# Fitting a nanobody to a YbeY-like hydrolase

The target is a YbeY-like metal-dependent hydrolase from Desulfovibrio, possibly just one domain of it. The site mixes greasy side chains with charged ones across helices, strands and loops. How can a binder cover the former without stranding the latter away from water? All structures and binding effects here are computed, not measured, and may be mistaken.

Target: MDECVVVVEYPAHAWLSPFAPRELAVAVRAMAHTAANLTCSTSLSVDLHLVDDAAIQFANRKYMACAGPTNVLSFPGGEGMRGILLFSLDTFGRECLLYGQEPATHILRLLAHGMGHLAGLGHGAVMDTVCAACFEAARVAVD

Starting nanobody: DVQLQASGGGSVQAGGSLRLSCVASQNIFSNSSAGWYRQVPGSQRERVALIIGPLIDYAGSVEGRFTISRDNAKNSIYLQMNNLKPEDSAVYYCRAARGSDYWGQGTQVTVSS

In silico complex, binder last:
């Protein structure tokens, strides 16, 4: 049974989330189970780290060679290692404001996309299918 | 119950170096997010350096000057602080987080001009 842990790396951002850390852990666990089943994997172990723009921008630059902050970064685990999602609540909050996104739907959509990347998928029809399934599984699990 | 003990603080002149240590009573750092935070009285704790699995993340104000490391065999993390500035004066807290959140008691760093 795979454990999903949610870590709040900067507590001042925690109240920007529409879900408590425990609820996010339930959501991500449901997504990981769904993604593993759909990609015929035995398991997908994932930890979610809630960070600010400064932290995700550092990681984006250092590990992805990209400028600026982003909403979510996926770091697939190697053999024997867990997958990692870094999620910026700062960027998430701006996107909700800028695009009028409902926060609960938007966070689950972004996490599902990150999960698809952790499962080794690139953009395309398979990714779309896995993301939709992950979103629905998580939405049901946190309801 | 996990205990974190921070040490290595002290007084140093600007440009100097200090090495902070944080030892855990159990093997907690190998499977946790681990890091250092600092706090000046009247302010919020701020992130200084994190180890997140294979990833390392620094605050911009300390990048290039501070180095975080982990020694799982000694149940310890460290913060090497070089080219210290008066602005680095604070109480430094170590943290480990995985499901539960554990904090050290803090160690004072004072940098004088």
């Amino acid at each position: 049974m795979d454990e999903c842990v949610v870590v709040v790396e900067y507590p001042a951002h925690a109240w920007l989330s529409p879900f408590a850390p425990r609820e996010l852990a339930v959501a991500v666990r449901a997504m990981a189970h769904t993604a593993a089943n759909l990609t015929c994997s035995t398991s997908l172990s994932v930890d979610l780290h809630l960070v600010d723009d400064a932290a995700i921008q550092f990681a984006n630059r250092k590990y992805m060679a990209c400028a600026g902050p982003t909403n979510v970064l996926s770091f697939p685990g190697g053999e024997g290692m867990r997958g990692i999602l870094l999620f910026s609540l700062d960027t998430f909050g701006r996107e909700c404001l800028l695009y009028g996104q409902e926060p609960a739907t938007h966070i689950l959509r972004l996490l599902a996309h990150g999960m698809g990347h952790l499962a080794g998928l690139g953009h395309g029809a398979v990714m779309d299918t896995v993301c939709a399934a992950c979103f629905e599984a998580a939405r049901v699990a946190v309801d | 119950d996990v205990q974190l003990q921070a040490s290595g603080g002290g007084s140093v002149q600007a440009g100097g170096s200090l090495r902070l240590s944080c030892v855990a009573s159990q093997n907690i750092f190998s499977n946790s997010s681990a890091g250092w935070y600092r706090q000046v009285p009247g302010s919020q704790r701020e992130r200084v350096a994190l180890i997140i699995g294979p990833l390392i993340d620094y605050a911009g104000s300390v990048e290039g000057r501070f180095t975080i490391s982990r020694d799982n065999a000694k149940n310890s993390i460290y913060l090497q602080m070089n080219n210290l500035k008066p602005e680095d004066s604070a109480v430094y807290y170590c943290r480990a987080a995985r499901g539960s959140d554990y904090w050290g008691q803090g160690t004072q760093v004072t940098v004088s001009s």

Numbering runs sequentially along each chain, not by an antibody scheme. Each variant is made from, and compared with, the current lead, initially the starting nanobody.

## Variant 1

What does aspartate in place of Ile56, in CDR2, do?

Prediction: Computed binding goes down. Ile56 makes a backbone hydrogen bond to target Tyr63, whereas the variant has no reliable pose. Aspartate keeps the same backbone groups, so that bond alone cannot explain the loss.

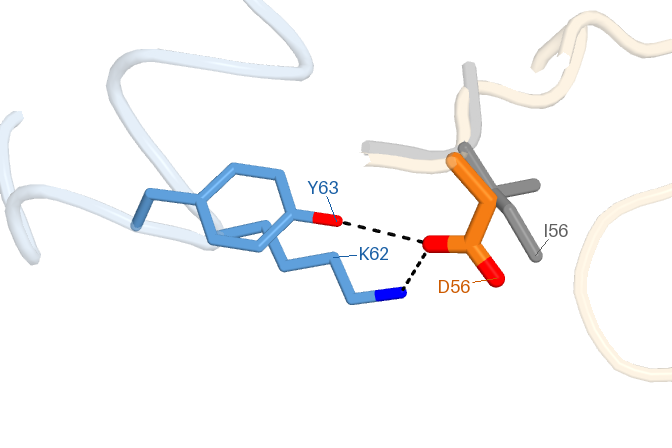
Aspartate in place of Ile56 near target Lys62 and Tyr63, with the old side chain gray, the new orange and target residues blue. Dashes in these pictures mark polar contacts in a single prediction; a bond that most other predictions lack is treated as absent in the text.

## Variant 2

How does arginine in place of CDR2's Tyr58 fare?

Prediction: It underperforms badly in silico. The tyrosine rests against target Phe58; with arginine, the complex cannot be placed with confidence. A flexible, charged chain may be a poor substitute for a ring here.

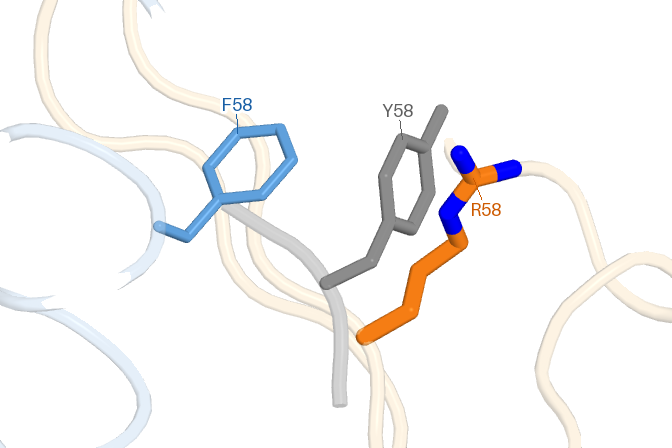
Arginine in place of Tyr58, beside target Phe58.

## Variant 3

What follows from isoleucine in place of Ala97, in CDR3?

Prediction: Computed binding drops sharply. Alanine only grazes target Val7, and isoleucine leaves the pose uncertain. There may be too little room for a branched side chain.

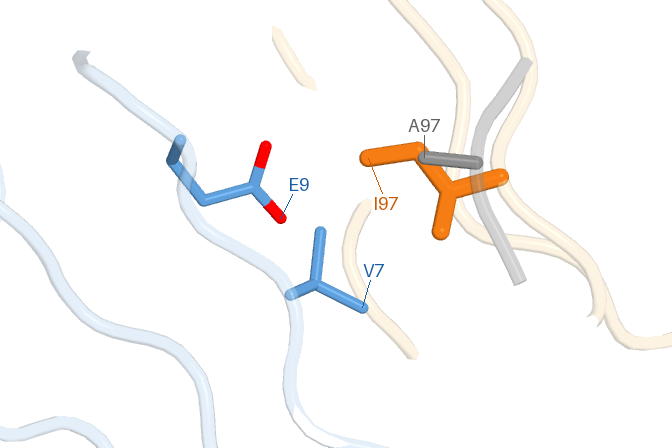
Isoleucine in place of Ala97, overlaid on the earlier design's pose, with target Val7 and Glu9.

## Variant 4

What about leucine in place of Asp57, in CDR2?

Prediction: Computed binding goes up substantially, making this the current lead. Aspartate lies against Ala55 and Phe58 of a target helix; leucine lies against Phe58 and Ala59. The swap probably spares the cost of pulling a charge out of water onto a nonpolar surface. Nearby, contact with target Leu86 passes from binder Ile52 to Leu55.

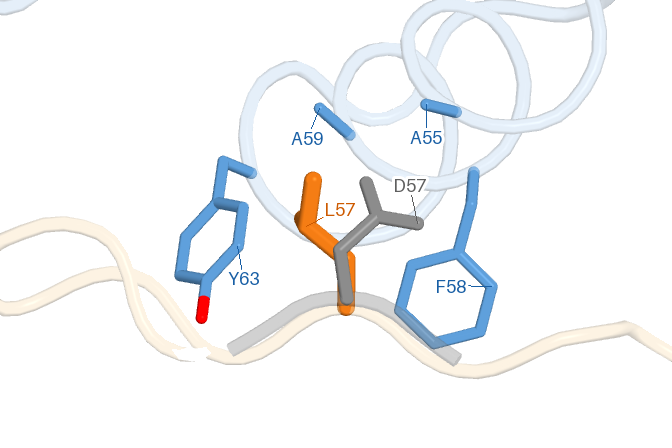
Leucine in place of Asp57, with target Ala55, Phe58, Ala59 and Tyr63.

## Variant 5

How does CDR3 respond to phenylalanine in place of Arg95 and tyrosine in place of Arg98?

Prediction: The variant falls far behind in silico. Arg95 forms a salt bridge with target Glu9 and hydrogen-bonds to the Val8 backbone, which phenylalanine merely brushes. Arg98 pairs with target Asp47 and leans on Val5; tyrosine finds no lasting contact. Binder Ser33 also loses its hydrogen bond to Glu9. Abandoning both acids is a likely cause, though the swaps are not separated here.

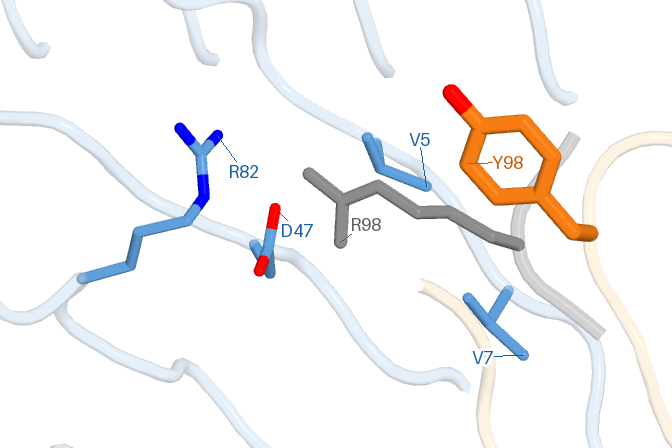
Tyrosine in place of Arg98, with target Val5, Val7, Asp47 and Arg82.

## Variant 6

What comes of tryptophan in place of Leu57, plus proline in place of Ala97?

Prediction: Computed binding goes down steeply. Leucine covers target Phe58 and Ala59 and alanine skims Val7, but the variant yields no dependable pose. Tryptophan's bulk or proline's backbone constraint could be responsible.

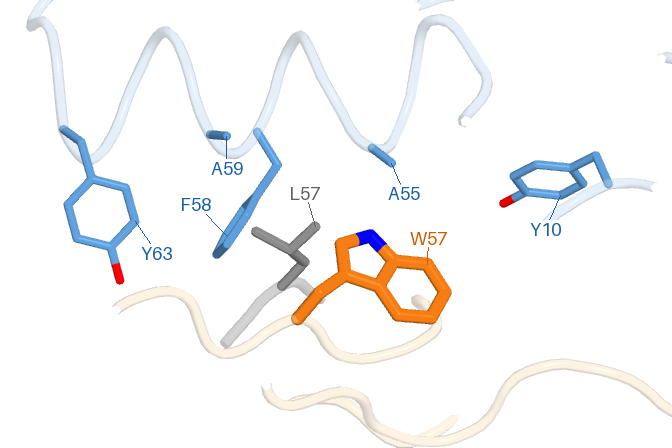
Tryptophan in place of Leu57, with target Tyr10, Ala55, Phe58, Ala59 and Tyr63.

## Variant 7

What happens in CDR2 with asparagine in place of Leu50 and aspartate in place of Gly53?

Prediction: The pair underperforms by a wide margin in silico. Asparagine replaces leucine's packing on target Glu9 with a hydrogen bond, while aspartate, like glycine, scarcely reaches target Ile84. A charge beside that greasy residue may be costly, but either swap could be at fault.

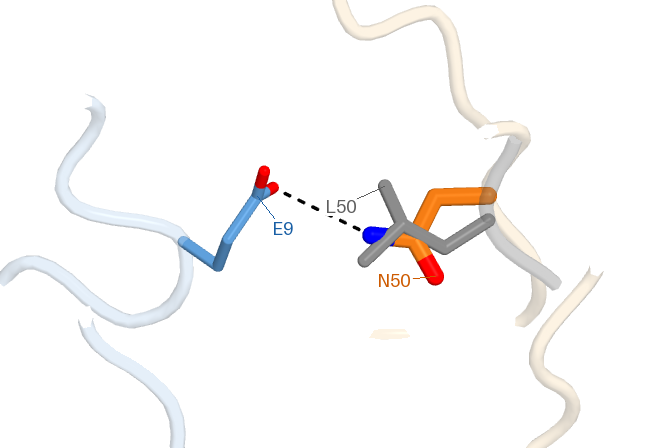
Asparagine in place of Leu50, beside target Glu9.

## Variant 8

What is the effect of histidine in place of Arg95?

Prediction: Computed binding goes down. Shorter and mostly neutral, histidine keeps neither the salt bridge to target Glu9 nor the bond to the Val8 backbone. Binder Arg98 also lets go of target Val5 and Asp47, suggesting that Arg95 helps hold CDR3 in position.

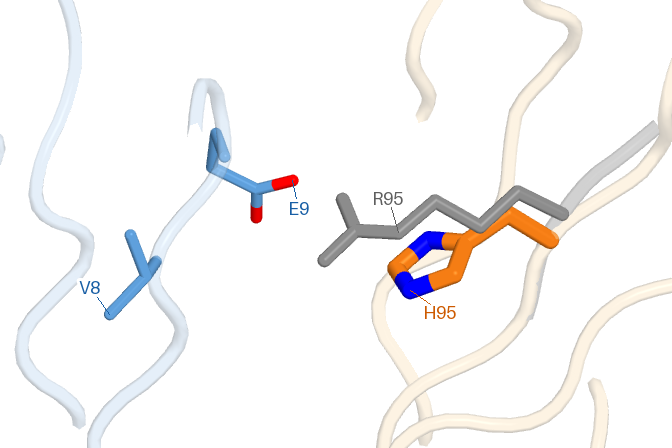
Histidine in place of Arg95, with target Val8 and Glu9.

## Variant 9

How do phenylalanine in place of Leu57 and lysine in place of Tyr58 compare with the current lead?

Prediction: Together they underperform in silico. Phenylalanine adds target Ala55 and Leu86 to leucine's contacts, and lysine, like tyrosine, meets target Phe58. However, binder Arg47 leaves target Ala55, and binder Glu63 leaves Phe58. The new side chains may unsettle these framework neighbors.

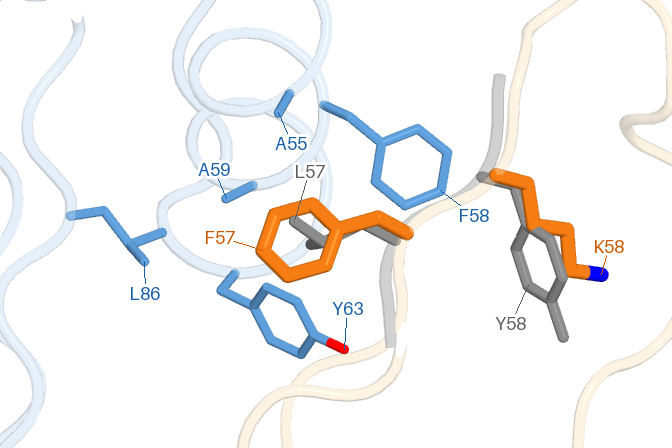
Phenylalanine in place of Leu57 and lysine in place of Tyr58, with target Ala55, Phe58, Ala59, Tyr63 and Leu86.

## Variant 10

What results from tyrosine in place of Leu50 and valine in place of Gly53?

Prediction: A large fall in computed binding. Tyrosine keeps leucine's packing on target Glu9 and adds a hydrogen bond; valine lightly touches target Met81 as well as Ile84. These contacts do not explain the fall. As in variant 7, glycine is lost, so the loop may need its flexibility, though neither variant isolates this.

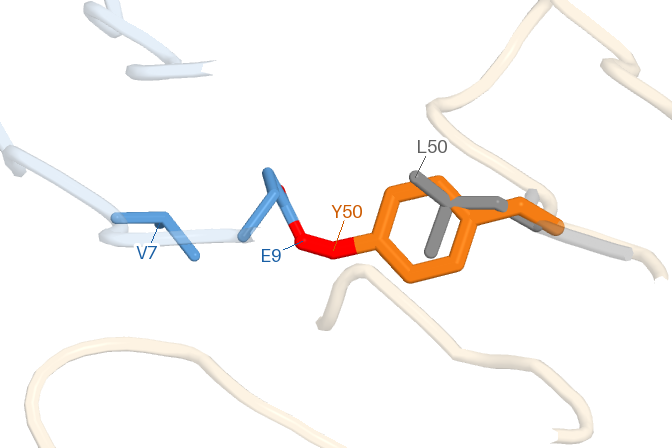
Tyrosine in place of Leu50, with target Val7 and Glu9.

## Variant 11

What about isoleucine in place of Leu50, with serine in place of CDR3's Gly99?

Prediction: This variant outperforms the current lead in silico and replaces it. Isoleucine gives up leucine's contact with target Glu9, while serine grazes target Glu3 and Val5, where glycine had no stable partner. Elsewhere, binder Arg45 gains packing and a backbone hydrogen bond with target Tyr10, and Leu57 reaches target Ala55. The benefit may come from a small reseating of the nanobody, but neither swap can be credited alone.

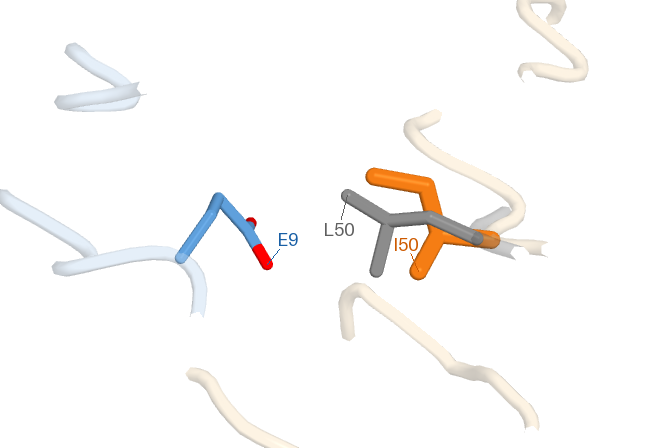
Isoleucine in place of Leu50, near target Glu9.

## Variant 12

What does aspartate in place of Leu57 do in this setting?

Prediction: Computed binding goes down heavily. Aspartate keeps target Ala55 and Phe58 but loses Ala59. Binder Tyr37 and Arg45 stop packing on target Tyr10, although Tyr37 gains a hydrogen bond to Glu9. This mirrors variant 4 and supports the idea that the helix face disfavors a charge here.

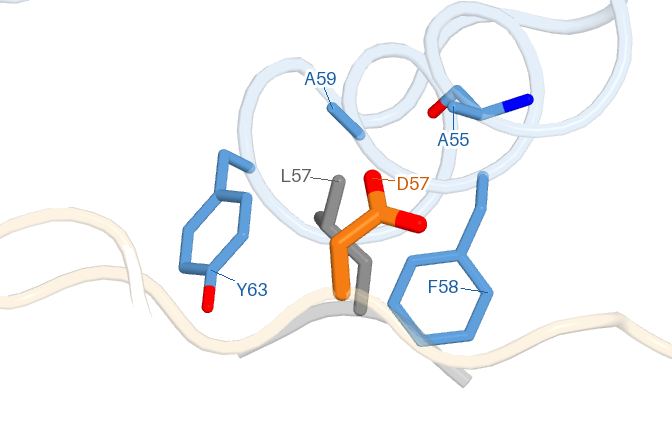
Aspartate in place of Leu57, with target Ala55, Phe58, Ala59 and Tyr63.

## Variant 13

How does lysine in place of Ile56 fare alongside phenylalanine in place of Leu57?

Prediction: The combination greatly underperforms in silico. In the current lead, Ile56 makes backbone hydrogen bonds to target Lys62 and Tyr63; lysine retains only the latter. Phenylalanine again adds target Leu86, but binder Tyr37 and Arg45 lose target Tyr10, which binder Arg47 picks up. Repulsion from Lys62 or crowding by the ring might contribute.

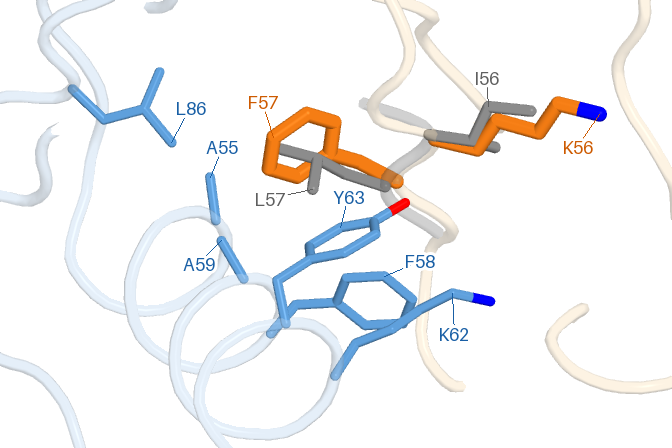
Phenylalanine in place of Leu57 and lysine in place of Ile56, with target Ala55, Phe58, Ala59, Lys62, Tyr63 and Leu86.

## Variant 14

What follows from asparagine in place of Arg98?

Prediction: Computed binding sinks far below the current lead's. Arginine bridges to target Asp47 and rests on Val5; asparagine only skims Val5, Val6 and Val7. Binder Tyr37 and Arg45 also lose target Tyr10. Arginine's reach and charge apparently outweigh any repulsion from nearby target Arg82.

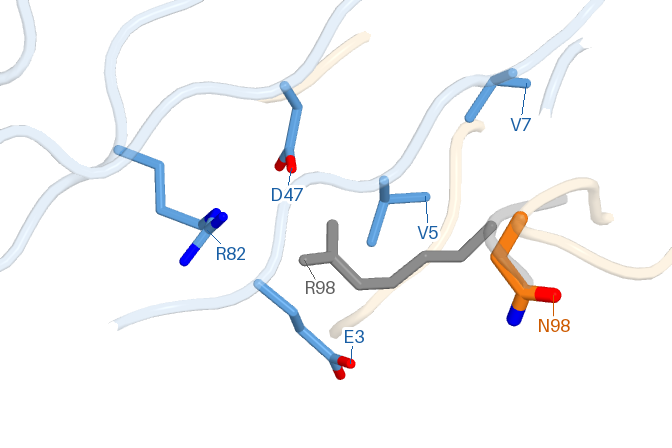
Asparagine in place of Arg98, with target Glu3, Val5, Val7, Asp47 and Arg82.

## Variant 15

What does glutamine in place of Leu57 do?

Prediction: It underperforms severely in silico. Leucine covers target Ala55, Phe58 and Ala59, whereas glutamine gives no trustworthy pose. Glutamine is neutral, so polarity itself seems unwelcome here.

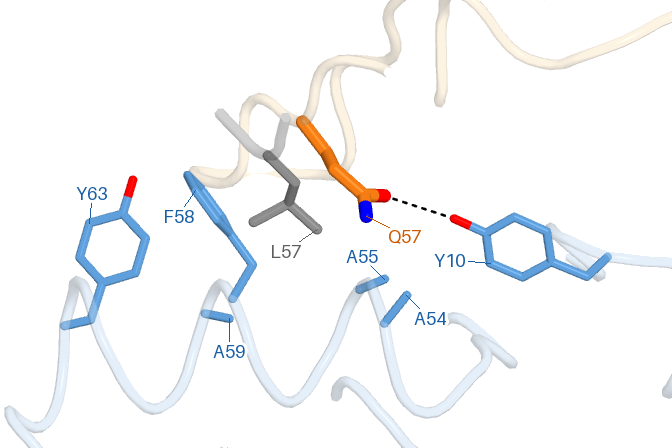
Glutamine in place of Leu57, with target Tyr10, Ala54, Ala55, Phe58, Ala59 and Tyr63.

## What this target wants

Variant 11 is the best overall, carrying Ile50, Leu57 and Ser99. It far outperforms the starting nanobody in silico, with a confidently modelled interface.

Final nanobody: DVQLQASGGGSVQAGGSLRLSCVASQNIFSNSSAGWYRQVPGSQRERVAIIIGPLILYAGSVEGRFTISRDNAKNSIYLQMNNLKPEDSAVYYCRAARSSDYWGQGTQVTVSS

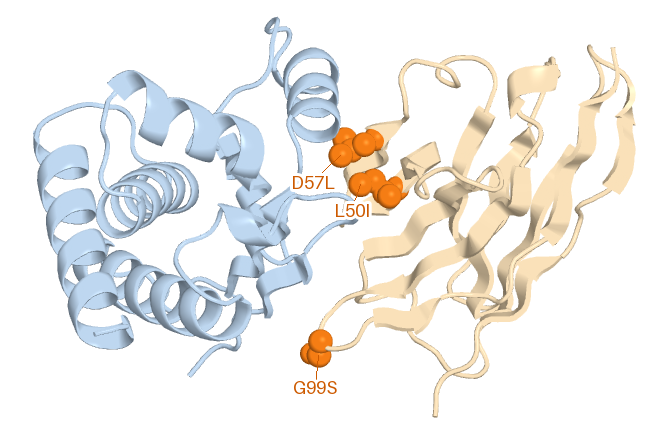
The final complex, with the target pale blue, the binder pale orange and side chains that differ from the start as orange spheres.

The predictions favor a medium-sized nonpolar side chain, leucine, at binder position 57, against target Ala55, Phe58 and Ala59. They also favor keeping Ile56 and the ring of Tyr58 beside it. Binder Ile52 and Leu55, never varied, extend the nonpolar cover to target Phe75, Ile84 and Leu86.

For target Glu9 and Asp47, the predictions favor long, positive partners: binder Arg95 and Arg98. Ile50 and Ser99 are supported only as a pair, in a design whose framework residues Tyr37, Arg45 and Trp103 pack on target Tyr10.

The predictions argue against polar residues at 57, charges at 56 and 58, isoleucine at 97 and removing either CDR3 arginine. Aromatics at 57 and replacements for Gly53 are also suspect, though tested only alongside other swaps. An extra contact or hydrogen bond is not, by itself, a sign of better computed binding.